Q: The target is an oxalate/formate antiporter protein from Tetrahymena thermophila, possibly just one domain: MIQQIKKYNNLEEFKSSSLLSLQVLHIQMRKIGDEGASGLGSALANCINLSNLTLELSYNQIGAIGASGLGSALANCINLSNLTLDLGENQIGDEGASGLGSALANCINLSNLTLDLEQKQFICFGL

The starting binder is a nanobody: QVKLEESGGGLVQAGGSLRLSCAASERLSSRTVSAWFRQAPGAEREFVAVIYGGSGFTYYADSVKGRFTISRDNAKVTVYLQMNNLKREDTAVYFCAVSLRRKISISESWYDYWGQGTQVTVSS

With each chain numbered sequentially, where do they meet?

A: The site spans a target helix, around Asp94 to Ala105, and a strand, Asn112 to Asp116, with neighboring loops. In the binder's CDR2, Phe57 and Tyr59 rest against target leucines. In CDR3, Ile104 and Ile106 pair with the target strand through backbone hydrogen bonds. CDR1's Arg31 forms a salt bridge with target Glu118. All structures and outcomes here are computed predictions, unconfirmed by experiment.

Q: What happens when the binder's CDR2 takes Tyr52 to Ile and Ser55 to Gln?

A: It ranks worse than the start, which remains the running best. Tyr52 grazes target Leu117 and Glu118, and Ser55 grazes target Asp94 and Ala97; neither replacement keeps a steady contact.

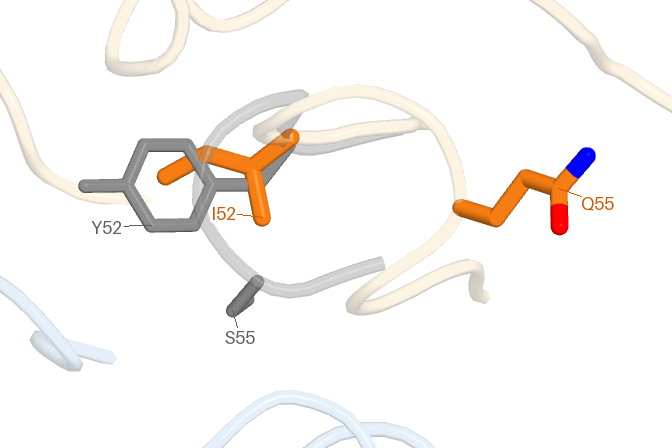
Tyr52 to Ile and Ser55 to Gln, with old side chains gray and new ones orange; target residues, blue elsewhere, are too distant to appear. Only one of the repeated predictions is pictured each time, with dashes for its possible hydrogen bonds; the text follows the consensus of the predictions, so the two can differ.

Q: What about Gly56 to Pro in CDR2, with Lys103 to Ile in CDR3?

A: Predicted binding is improved, making this the running best. Where glycine only brushes the target helix, Pro56 gains a backbone hydrogen bond to target Ser98, perhaps by stiffening the loop. Ile103 lies against target Asp116, as lysine does. Either mutation could be responsible.

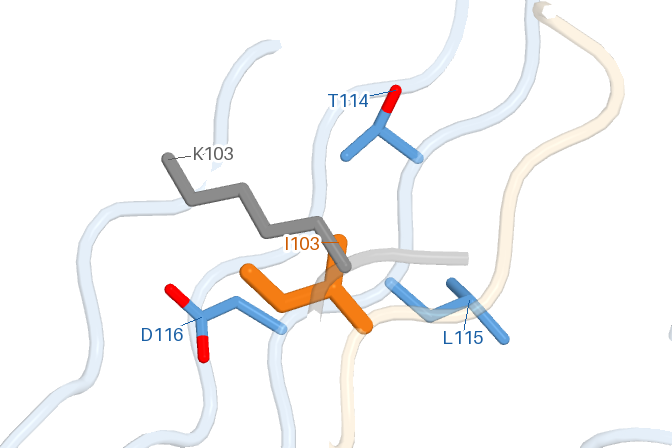
Lys103 to Ile beside target Thr114, Leu115 and Asp116.

Q: On that design, Phe57 to Tyr and Ile103 to Glu?

A: The variant ranks far worse, with no reliable pose. Phe57 normally nestles against target Ala97, Leu100, Gly101 and Leu115, where a hydroxyl may be unwelcome. Glutamate might also repel target Asp116.

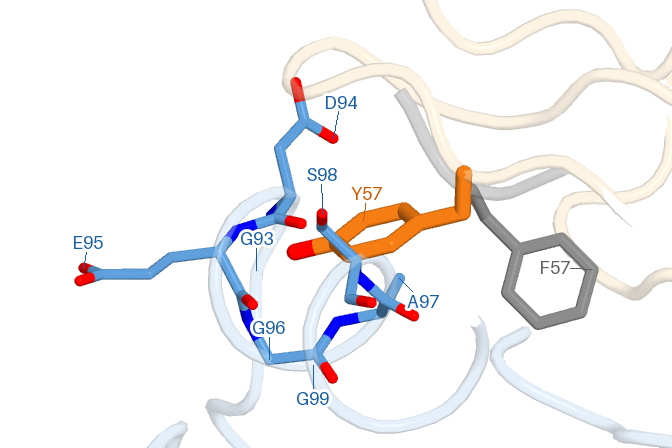
Phe57 to Tyr on the earlier pose, near target Asp94, Ala97 and Ser98.

Q: And Phe57 to Lys with Ile103 to Asn?

A: This is expected to be a far weaker binder, and its placement is uncertain. Lysine would bring charge into a nonpolar patch, while asparagine offers less hydrophobic surface beside target Asp116.

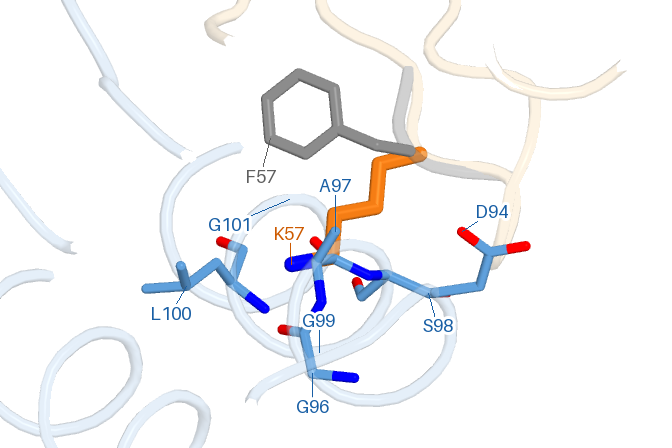
Phe57 to Lys on the earlier pose, near target Ala97, Leu100 and Gly101.

Q: How do Tyr59 to Ser and Arg102 to Lys fare?

A: They are far inferior by the score, with no dependable pose. In the running best, Tyr59 touches target Leu113 and hydrogen-bonds to target Cys107's backbone, a reach serine probably lacks. CDR3's Arg102 meets target Leu117 and Glu118; lysine preserves its charge, though not its shape.

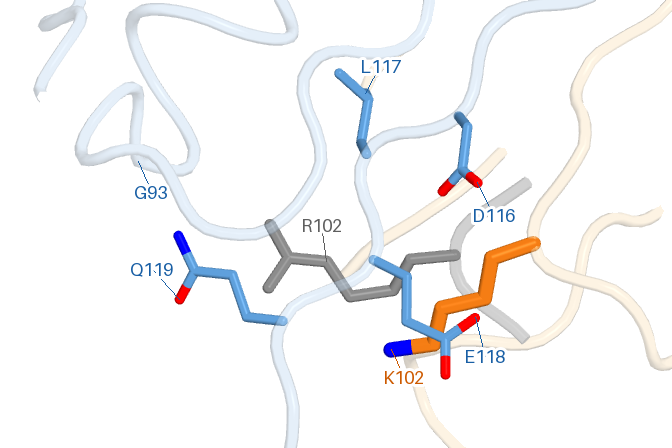
Arg102 to Lys near target Asp116, Leu117 and Glu118.

Q: What of Tyr52 to Pro, with Arg101 to Met in CDR3?

A: Predicted binding is sharply reduced, and no convincing pose emerges. Tyr52 ordinarily rests on target Ala97 and Leu117, while Arg101 only skims target Glu118. Proline may distort the approach to CDR2.

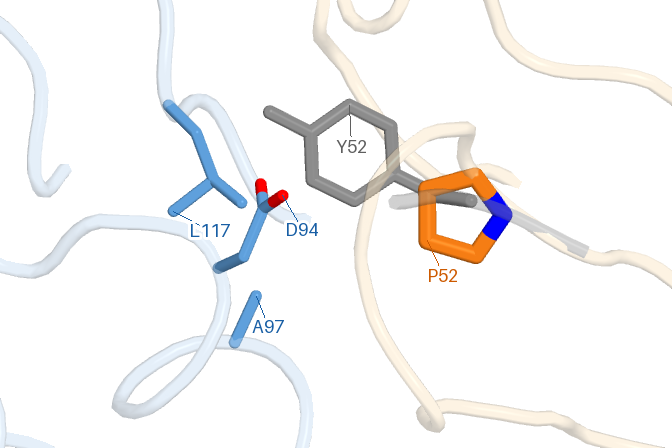
Tyr52 to Pro on the earlier pose, beside target Asp94, Ala97 and Leu117.

Q: Suppose CDR2 takes Tyr52 to Arg and Thr58 to Val?

A: That ranks worse. Arg52 keeps tyrosine's contact with target Leu117 but loses target Ala97, and Val58, like threonine, just grazes target Gly101. Hydrogen bonds to target Asp94, Ser98 and Cys107 disappear, suggesting that CDR2 shifts.

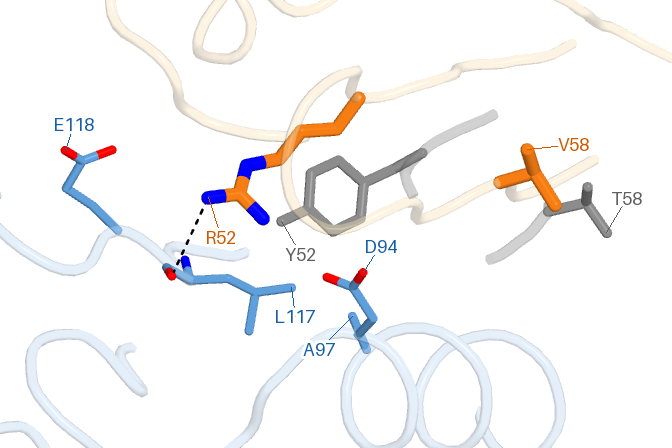
Tyr52 to Arg and Thr58 to Val, with target Asp94, Ala97, Leu117 and Glu118.

Q: How about Gly53 to Leu in CDR2 and Ser109 to Gly in CDR3?

A: The pair is superior by the score and becomes the running best. Neither new residue steadily touches the target, so the effect may be indirect. Phe57 now reaches target Leu104 and Pro56 settles against target Asp94, although backbone hydrogen bonds to target Asp94 and Ser98 are lost.

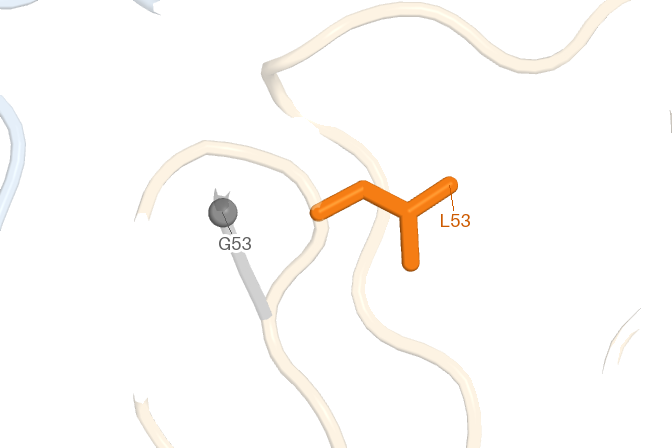
Gly53 to Leu, with no target residue near enough to draw.

Q: From there, Tyr52 to Phe and Phe57 to Gln?

A: The design ranks far worse and has no trustworthy pose. Position 52, beside target Leu117, loses only a hydroxyl. The likelier cause is polar glutamine replacing a ring that contacts target Leu100, Leu104, Leu115 and Leu117.

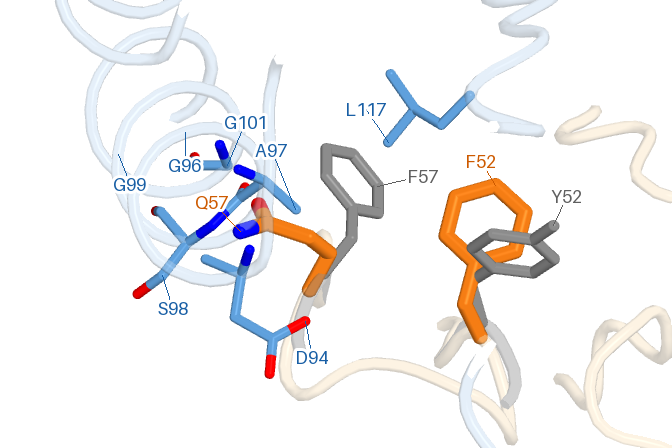
Tyr52 to Phe and Phe57 to Gln on the earlier pose, near target Ala97, Gly101 and Leu117.

Q: What does Phe57 to Tyr do alongside Trp110 to Tyr in CDR3?

A: Predicted binding is greatly reduced, leaving the pose unresolved. Trp110 normally leans on target Thr114, and a smaller ring may cover it less well. Still, both variants carrying Tyr57 fare similarly, which suggests the hydroxyl suits the leucine patch poorly.

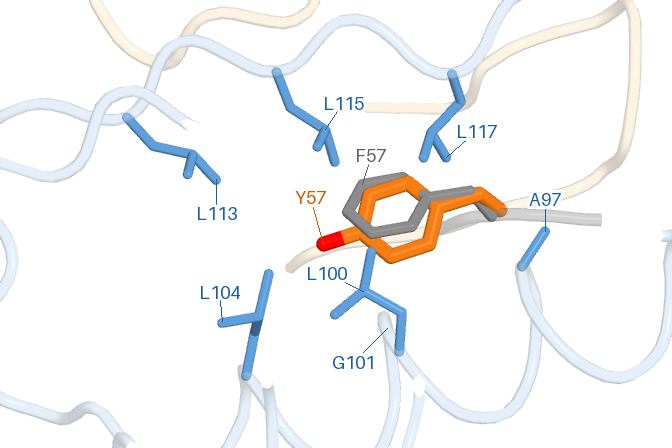
Phe57 to Tyr on the earlier pose, among target Leu100, Leu104, Leu115 and Leu117.

Q: And Thr58 to Asp with Ser105 to Gly?

A: A far weaker binder is expected, with no settled placement. Ser105 hydrogen-bonds to target Leu113's backbone, and glycine could loosen this stretch of CDR3. Aspartate would add charge where threonine skims target Gly101.

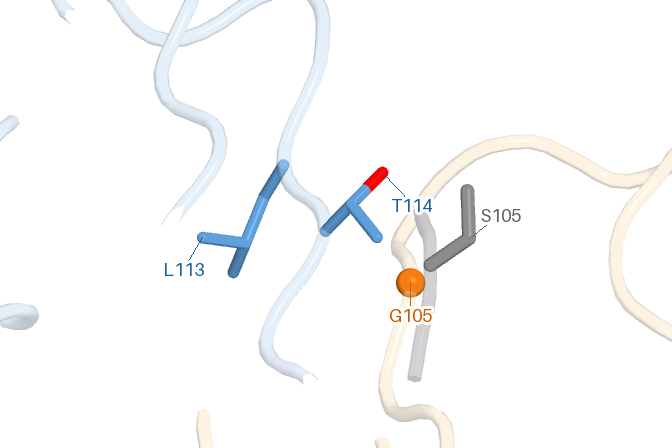
Ser105 to Gly beside target Leu113 and Thr114.

Q: What follows from Pro56 to Tyr and Arg102 to Tyr?

A: The result is far inferior by the score. Tyr56 loses proline's contact with target Asp94. Tyr102 touches target Leu117 and Glu118 but cannot make arginine's salt bridges to target Asp116 and Glu118. Arg31's salt bridge also goes, so the loss may be spread across the interface.

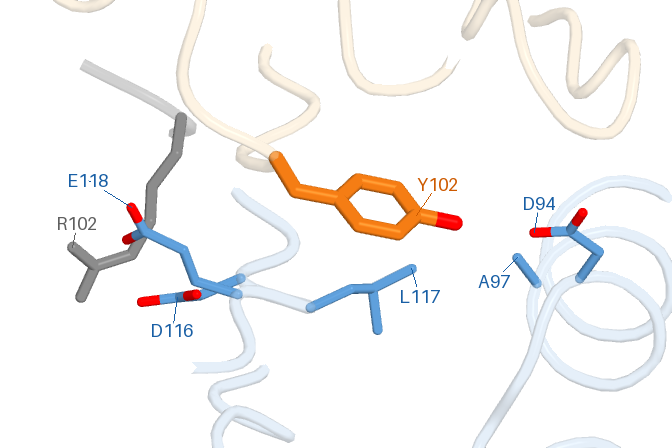
Arg102 to Tyr near target Asp116, Leu117 and Glu118.

Q: What if Leu53 to Gly and Pro56 to Gly restore the original CDR2?

A: That ranks worse. Position 53 has no steady contact either way, but Gly56 lets go of target Asp94, and Arg31 loses target Glu118. The glycines may leave the loop too flexible.

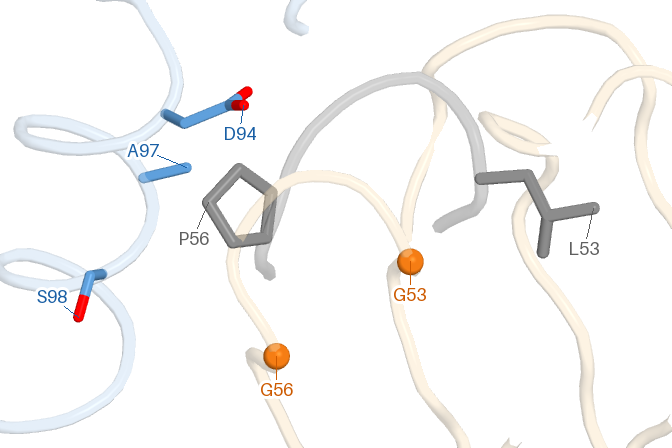
Leu53 to Gly and Pro56 to Gly near target Asp94, Ala97 and Ser98.

Q: How do Arg102 to Gly and Tyr111 to Phe, both in CDR3, compare?

A: Predicted binding is improved, and this becomes the running best. Gly102 gives up arginine's salt bridges and barely reaches target Asp116, while position 111 has no steady contact before or after. The binder's Ser107 gains a hydrogen bond to target Asn112, but the contacts do not fully explain the improvement.

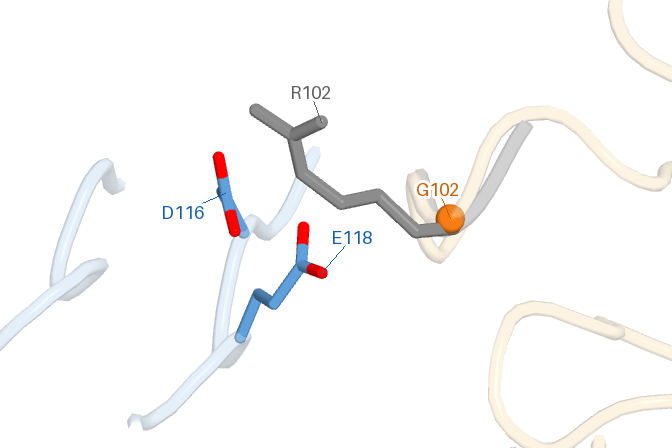
Arg102 to Gly beside target Asp116 and Glu118.

Q: With those in place, Phe57 to Asn and Ser105 to Asp?

A: The variant ranks far worse, without a credible pose. Small, polar asparagine probably cannot cover the target leucines. Aspartate, unlike serine, could not normally donate a side-chain hydrogen bond to target Leu113's backbone.

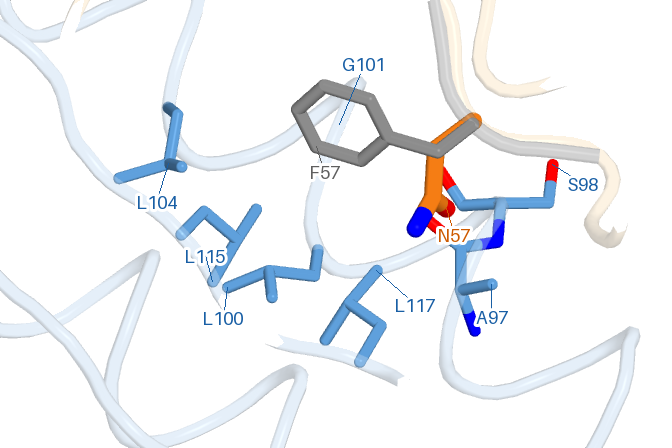
Phe57 to Asn on the earlier pose, facing target Leu100, Leu104, Leu115 and Leu117.

Q: What about Arg31 to Lys with Pro56 to Tyr?

A: It is expected to be a weaker binder. Lys31 preserves the salt bridge to target Glu118. Tyr56 still touches target Asp94 but lacks the backbone hydrogen bond to target Ser98 that proline makes in the running best, pointing tentatively to position 56.

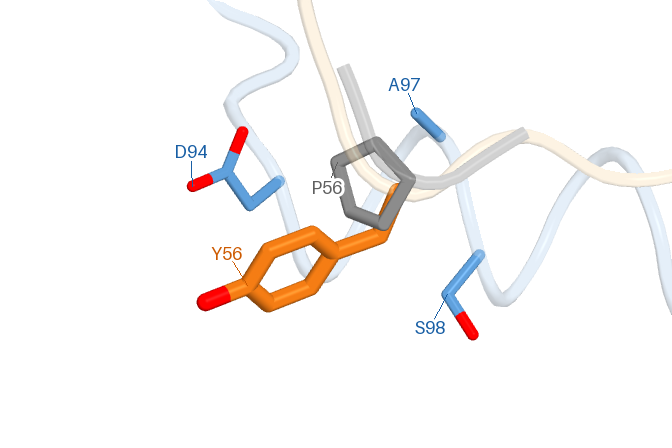
Pro56 to Tyr beside target Asp94, Ala97 and Ser98.

Q: And Phe57 to Leu with Ile104 to Pro?

A: Predicted binding is heavily reduced, and the pose is uncertain. Leucine stays hydrophobic but may underfill the patch. Proline lacks a backbone NH, so it could disrupt the pairing that Ile104 makes with target Leu115.

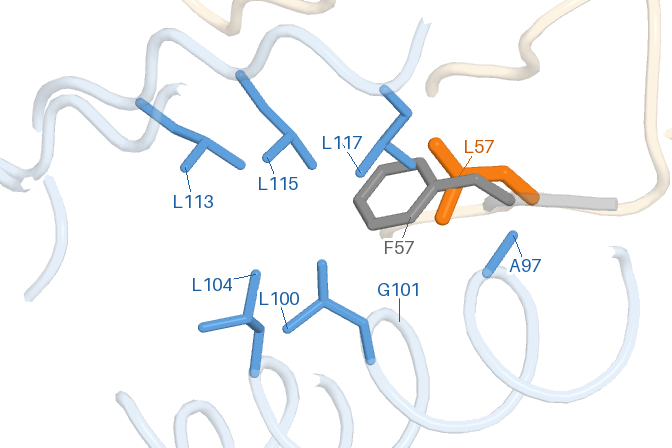
Phe57 to Leu on the earlier pose, among target Leu100, Leu104, Leu115 and Leu117.

Q: How do Pro56 to Ser and Gly102 to Asn turn out?

A: They rank far worse. Ser56 only brushes the helix, losing proline's packing against target Asp94 and its bond to target Ser98. Asn102 adds a hydrogen bond to target Glu118, yet the pair still falls short.

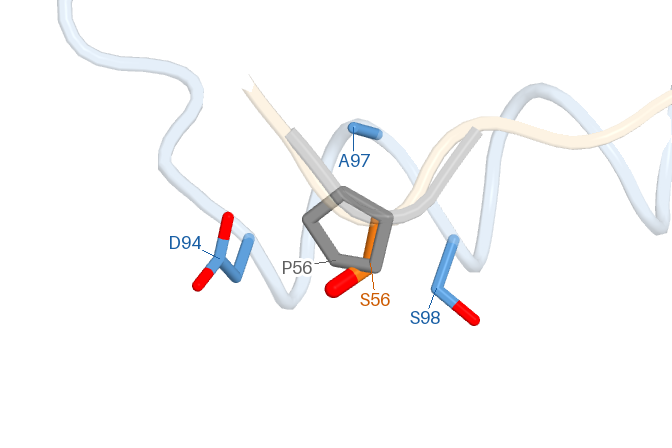
Pro56 to Ser near target Asp94, Ala97 and Ser98.

Q: Which design ranks best overall?

A: The one carrying Gly53 to Leu, Gly56 to Pro, Arg102 to Gly, Lys103 to Ile, Ser109 to Gly and Tyr111 to Phe. It ranks far better than the start, with a confidently predicted interface: QVKLEESGGGLVQAGGSLRLSCAASERLSSRTVSAWFRQAPGAEREFVAVIYLGSPFTYYADSVKGRFTISRDNAKVTVYLQMNNLKREDTAVYFCAVSLRGIISISEGWFDYWGQGTQVTVSS

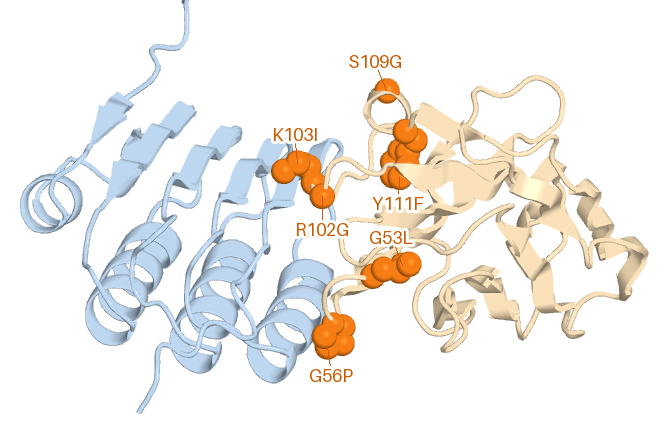
The final complex, target pale blue and binder pale orange, with mutated side chains as orange spheres.

Q: What does this target want from a binder?

A: Because mutations come in pairs, individual roles remain inferences. The predictions favor a nonpolar aromatic ring, Phe57, against target Leu100, Gly101, Leu104, Leu115 and Leu117, with Tyr59 covering target Leu104 and Leu113. They favor rigid Pro56 beside target Asp94 and Ser98, and a positive side chain at binder position 31 facing target Glu118.

In CDR3, they favor hydrophobic Ile104 and Ile106 pairing with the target strand, supported by hydrogen bonds from Ser105 and Ser107. Ile103 and Gly102 suffice near target Asp116, so that acid need not be matched with a charge.

They disfavor polar, charged or smaller replacements for Phe57, removal of Pro56, and proline, glycine or aspartate where tried at binder positions 104 and 105.